# Fitting a nanobody to a helical face of a TipAS domain

The target, a TipAS antibiotic-recognition domain-containing protein from unclassified Candidatus Epulonipiscium, offers a helical surface where methionine, leucine and aromatic side chains lie among charged and polar ones. A binder must cover the greasy patches without burying polar groups unpartnered. All structures and outcomes here are model predictions, and experiments might disagree.

Target: MSGYKAFNKMKSKILKQNEETFGSELRQKYGNDIVDNSNKKFEAMNENEYERMENLLQDINNSLKEGFMAKDPAGSSAQKACELHKDLLVMTWPENTYSKQSQLALVEGFLQDERFIAYYDKIAEGCTKFFVEAMRVYCK

Starting nanobody: DVQLVESGGGLVQPGGSLRLSCAASESISPNKLMAWYRQGPGEQRELVAVIVPRDITVYADSVKGRFTISRDNAKNMVYLLMSNLRPEDTAVYYCNRRFSGPWGQGTQVTVSS

Structure prediction before any mutation:
């Protein structure tokens, strides 16, 4: 199977799992148009864009770990993680939907969701709460 | 980037099984995809299996139902469990984090009676 065909199958499976896991909840919260347009944006990603998204996810987590170890949510590492997270949202969200207010609301919501707590606390225990603290600074 | 080393190949009878391993030189982000490729004699390299976060997997039609890709992030390992092997599975197998090179040395799998 060619790498291009495998890449497209992979994106389709990711999208299907995201719809099954989050779709109903996200559509109720943000509306069908936002979810549909975000999905279309993901489907349209080429291999280079997908790789940039993977690298961005890694860079967010690395900067967040550095900020957490420094115990400084206002410090340069923690604030870089927030800026990188903005870049991720701008890359993946529909055009003209990003705002600091919406970013903060999203990140604050992580404390209510065991799936996101598990994700960020795997970096370091307490890292989800730290990210929220850093984001409150970033979005002031 | 991270150096990847393939191992676990060998000579096996048709219908046999092998587990290939891909060892990373340093921690691999759980957000990165990992893939197995193979190249048979005189053939172009082809994708065999992909794994991404949350255990989403993709397989080539020729190996679906027979091969299983898995990962162990704690050990920085990716595996390919190959079952019910056939002569056409004979190839050098490579692991990679990309849809293109660079490629390691790979591990030879030979399925022959």
């Amino acid at each position: 199977m060619s790498g291009y065909k495998a890449f497209n199958k992979m994106k389709s499976k990711i999208l299907k799992q995201n719809e099954e896991t989050f779709g109903s909840e996200l559509r109720q919260k943000y509306g069908n148009d936002i979810v549909d347009n975000s999905n279309k944006k993901f489907e349209a990603m080429n291999e280079n864009e997908y790789e940039r998204m993977e690298n961005l996810l890694q860079d967010i987590n690395n900067s967040l770990k550095e900020g957490f170890m420094a115990k400084d949510p206002a410090g340069s590492s923690a604030q870089k993680a927030c800026e990188l997270h903005k870049d991720l949202l701008v890359m993946t969200w529909p055009e003209n939907t990003y705002s600091k207010q919406s970013q903060l609301a999203l990140v604050e919501g992580f404390l209510q969701d065991e799936r996101f707590i598990a994700y960020y606390d795997k970096i370091a225990e307490g890292c989800t709460k730290f990210f929220v603290e850093a984001m409150r600074v970033y979005c002031k | 980037d991270v150096q990847l080393v393939e191992s676990g190949g060998g000579l096996v009878q048709p219908g046999g099984s092998l587990r290939l391993s891909c060892a990373a030189s340093e921690s691999i982000s759980p957000n990165k995809l990992m893939a197995w490729y193979r190249q048979g004699p005189g053939e172009q390299r082809e994708l065999v299996a992909v794994i991404v976060p949350r255990d989403i997997t993709v397989y080539a039609d020729s190996v679906k139902g027979r091969f299983t890709i898995s990962r162990d992030n704690a050990k920085n390992m990716v595996y390919l469990l190959m079952s019910n092997l056939r002569p056409e599975d004979t190839a050098v197998y490579y692991c990679n984090r990309r849809f293109s090179g660079p490629w390691g040395q790979g591990t030879q799998v030979t399925v022959s009676s």

Numbering is sequential along each chain, not by an antibody scheme. Each trial mutates the incumbent, the best nanobody so far.

## Trial 1: S29A and I56L

In the nanobody's CDR1 loop, S29 hydrogen-bonds to target Q58, while I56 in CDR2 packs against target K13, I14 and Q17. Versus the incumbent, the double mutant is probably the weaker binder and is set aside. It has no reliable modelled pose, so contacts cannot tell us which mutation matters.

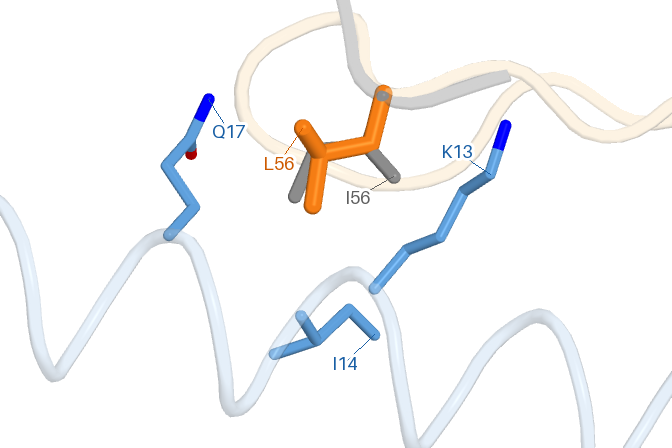
I56L beside target K13, I14 and Q17, with the variant laid onto the earlier pose (old side chain gray, new orange, target blue). Throughout, dashed lines are the polar contacts of just the one model drawn; a bond that most other predictions lack is treated as absent in the text.

## Trial 2: S29N

This replaces the serine that bonds to target Q58 with a larger amide. The complex is predicted to hold about as well as before, and the incumbent stays. N29 rests against Q58 without the hydrogen bond, suggesting that this bond is dispensable here.

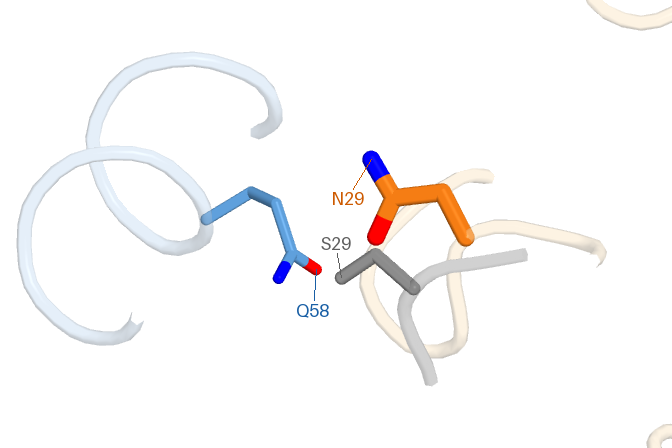
S29N beside target Q58.

## Trial 3: V52T

V52, in CDR2, packs against target M10 and I14. Swapping in threonine is expected to give a stronger binder, which becomes the incumbent.

T52 only grazes target I14, Y50 and E54, but the pose shifts. Several CDR1 hydrogen bonds disappear, while binder K32 gains a salt bridge to target E51, V50 covers target M10, and P53 meets target E54. The benefit probably comes from this reseating.

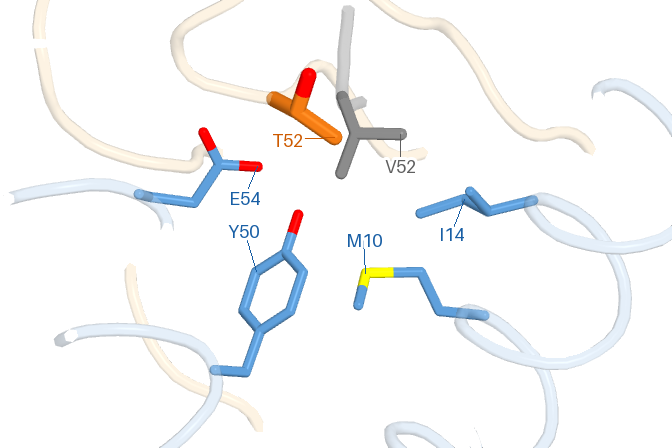
V52T with target M10, I14, Y50 and E54.

## Trial 4: R54F

Binder R54, in CDR2, now forms a salt bridge with target E54 and packs against target L57. The mutation hurts predicted binding badly and is dropped. F54 scarcely reaches target Y119, and a pose shift undoes the gains at binder K32, V50 and P53. Arginine's charge and flexible reach may both help hold this arrangement.

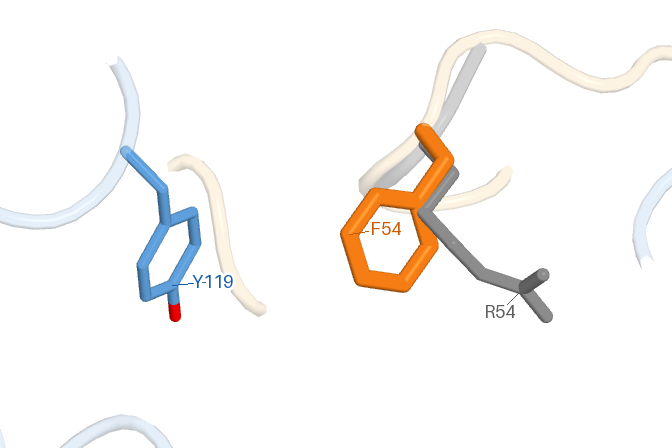
R54F near target Y119, with the old binder laid onto the new pose.

## Trial 5: P53F

The neighbouring P53 lies against target E54. Swapped into the incumbent, phenylalanine sharply impairs modelled binding and is not kept. F53 just brushes target Y50, the nanobody moves, and binder K32 and R54 lose their salt bridges. In this context, the ring apparently finds no seat that repays those losses.

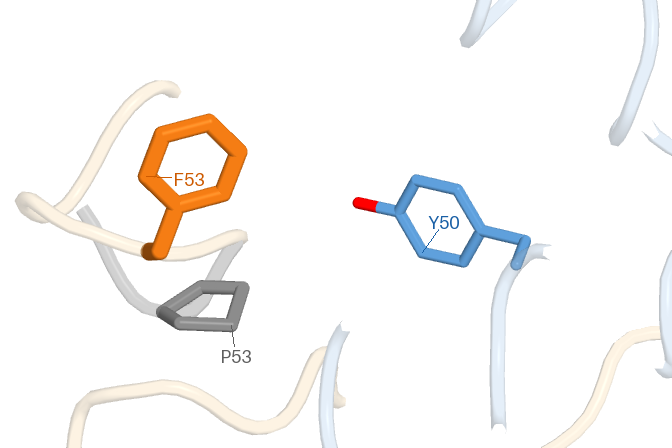
P53F near target Y50, with the old binder laid onto the new pose.

## Trial 6: P30I, P53F and S100R

P53 packs against target E54, whereas P30 in CDR1 and S100 in CDR3 have no lasting target contact. Together, the mutations improve predicted binding, and all three carry forward.

F53 now packs against target E54, L57 and Q58 and makes a backbone hydrogen bond to E54. R100 pairs with target E47, although binder K32 and R54 lose their bridges. I30 has no steady partner. Since P53F alone fared poorly, its value seems to depend on one or both companions.

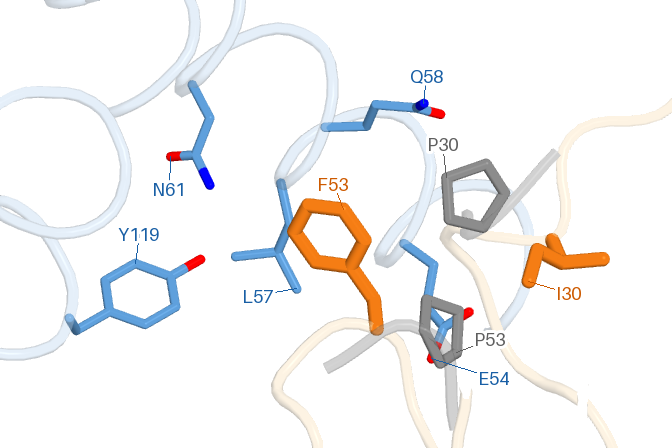
P53F and P30I with target E54, L57, Q58, N61 and Y119.

## Trial 7: T52V, R54M and F99V

T52 lightly touches target I14, Y50 and E54, and binder R54 lies against target L57 and Y119. F99, in CDR3, spans target G3, A6, F7, M10 and E47. This variant is probably a far weaker binder and is discarded.

V52 meets target I14 and M54 meets target R115, F116 and Y119, but V99 retains only F7 and M10. Binder F53 also leaves target E54 and Q58. Shrinking the aromatic is a plausible cost, though this trial cannot isolate it.

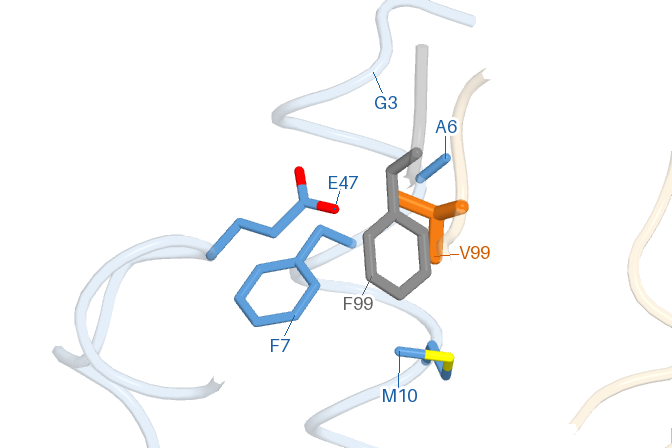
F99V with target G3, A6, F7, M10 and E47.

## Trial 8: F53Y and R100H

F53 sits against target E54, L57 and Q58, and R100 pairs with target E47. With these mutations, the modelled complex weakens greatly, so the incumbent stands. The pose shifts, leaving Y53 barely against target Y50 and H100 barely against E47. Histidine is shorter and mostly neutral, and tyrosine adds a hydroxyl to accommodate; either could contribute.

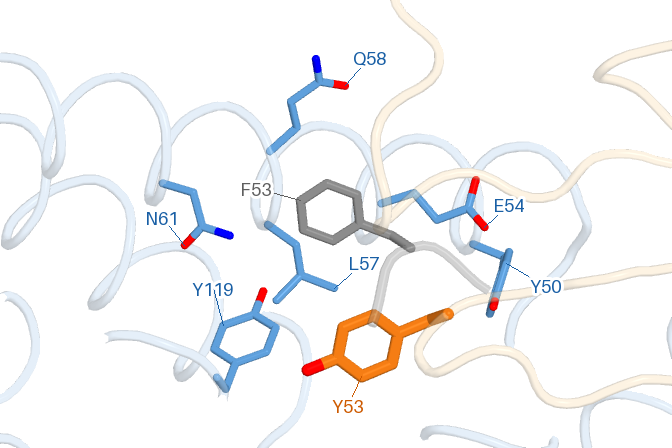
F53Y with target Y50, E54, L57, Q58 and Y119.

## Trial 9: N31L, I56L and T57Y

N31 in CDR1 skims target Q58. In CDR2, I56 skims target I14 and Q17, and the T57 backbone bonds to Q17. Swapping in all three is expected to leave a much weaker binder, and none is kept.

L31 packs against target L57, L56 against target I14 and Q17, and the Y57 backbone bonds to target K13. Yet binder F53 loses target E54, and binder R54 loses L57. The added packing may come at its neighbours' expense.

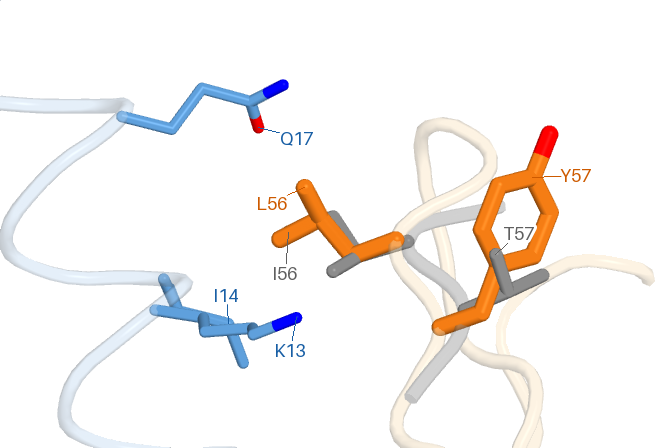
I56L and T57Y near target K13, I14 and Q17, with the old binder laid onto the new pose.

## Trial 10: I56L and F99W

I56 makes glancing contact with target I14 and Q17, while F99 covers the patch around target F7. The pair hurts predicted binding severely and is dropped.

L56 meets target Q17 and N18. W99 reaches target Y50 but gives up G3, A6 and the backbone bond to E47, and the pose shifts. Tryptophan may be too bulky, but I56L, also present in two earlier setbacks, is equally suspect.

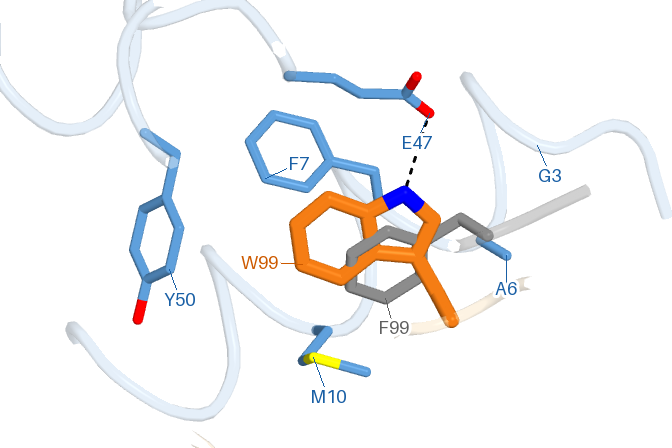
F99W with target G3, A6, F7, M10, E47 and Y50.

## Trial 11: N31Y, R98G and R100S

N31 grazes target Q58, and the CDR3 arginines R98 and R100 bridge to target E51 and E47, respectively. Placed in the incumbent, these mutations greatly impair computed binding and are rejected. No trustworthy pose emerges. Removing both positive charges facing the glutamates is a likely cause, though Y31 may contribute.

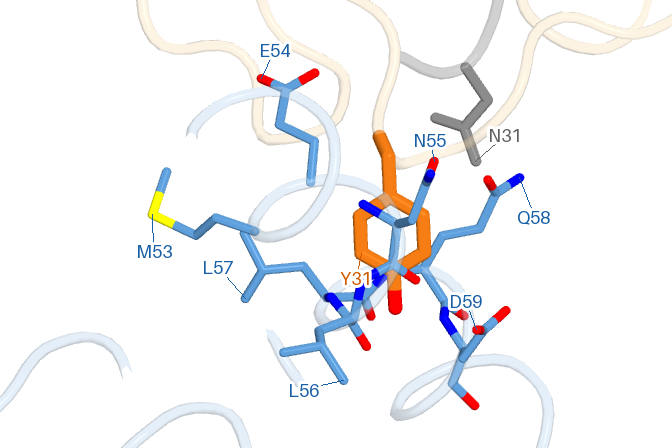
N31Y near target E54, L57 and Q58, with the variant laid onto the earlier pose.

## Trial 12: L33S

L33, in CDR1, packs against target M10 and Y50, and its backbone bonds to target E54. Serine reduces predicted binding steeply, so the incumbent remains. S33 keeps the backbone bond and adds a side-chain bond to E54, but the packing vanishes and the pose shifts. A small polar group seems a poor substitute for hydrophobic bulk here.

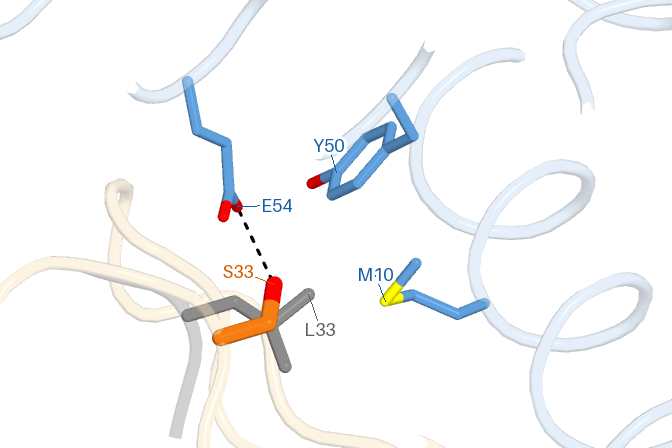
L33S with target M10, Y50 and E54.

## Trial 13: L33M and D55W

L33 covers target M10 and Y50, while D55 in CDR2 forms a salt bridge with target K122. This variant is probably the stronger binder and becomes the incumbent.

M33 keeps only the backbone bond to target E54, so leucine's particular packing appears replaceable. W55 lies against target R115, F116 and Y119. Binder S29, I30 and N31 gain contacts, while F53 leaves target E54 and Q58. Burying tryptophan against that patch plausibly outweighs the lost bridge, but neither mutation is tested alone.

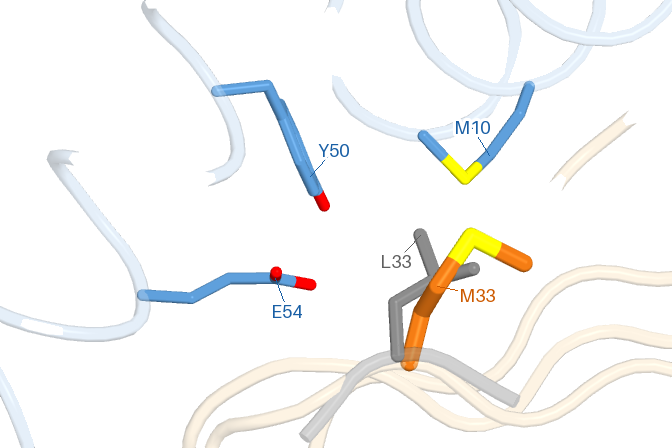
L33M with target M10, Y50 and E54.

## Trial 14: N31S

N31 now packs against target L57 and hydrogen-bonds to target Q58 and Y119. Owing to N31S, the predicted complex weakens considerably, and asparagine stays. S31 still touches L57 and bonds to the Q58 backbone, but loses Y119; binder S29 and T52 also lose hydrogen bonds. Serine is probably too short to link both helices.

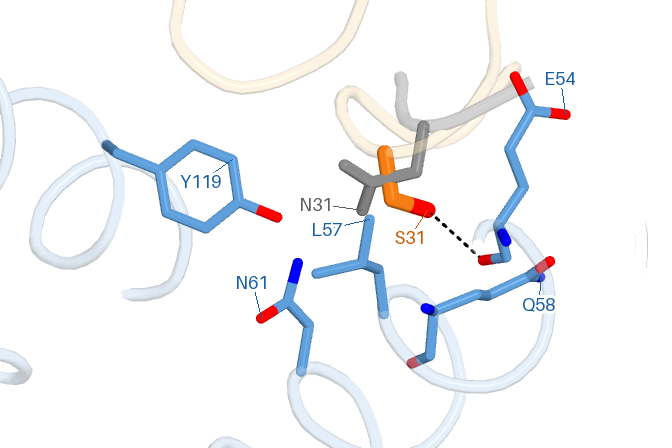
N31S with target E54, L57, Q58, N61 and Y119.

## Trial 15: Y59D

Binder Y59, in CDR2, bonds through its backbone to target K13. Swapping in aspartate is expected to leave a far weaker binder, and it is not kept. D59 hardly touches K13, and binder T52 and F53 lose target Y50. The ring may support the loop's shape, though the contacts do not establish this.

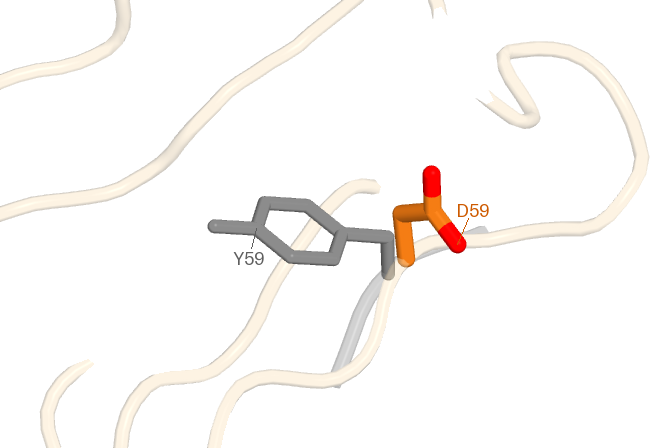
Y59D, with no target residue close enough to be drawn.

## What the target wants

The best design comes from trial 13. It carries P30I, L33M, V52T, P53F, D55W and S100R, and is predicted to bind far better than the start, with a confidently modelled interface.

Final nanobody: DVQLVESGGGLVQPGGSLRLSCAASESISINKMMAWYRQGPGEQRELVAVITFRWITVYADSVKGRFTISRDNAKNMVYLLMSNLRPEDTAVYYCNRRFRGPWGQGTQVTVSS

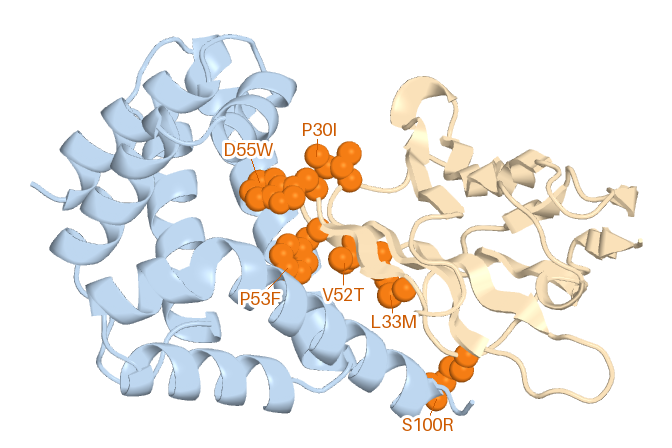
The final complex, with the target pale blue, the binder pale orange and the mutated side chains as orange spheres.

The predictions favor aromatics on separate patches: binder F99 around target F7 and M10, F53 against target Y50, M53 and L57, and W55 against target R115, F116 and Y119, alongside binder R54. They also favor positive charge facing the glutamates, with binder R100 at target E47 and K32 at target E51. Support for several of these comes only from combined mutations or modelled contacts.

Single mutations give clearer guidance. The predictions favor threonine over valine at binder position 52, an amide at 31 that reaches target Q58 and Y119, a sizeable nonpolar side chain at 33, and tyrosine at 59. They argue against serine at 31 or 33, phenylalanine at 54 and aspartate at 59, and less directly against resizing F99, introducing I56L or removing the CDR3 arginines. As P53F shows, each preference may depend on the residues around it.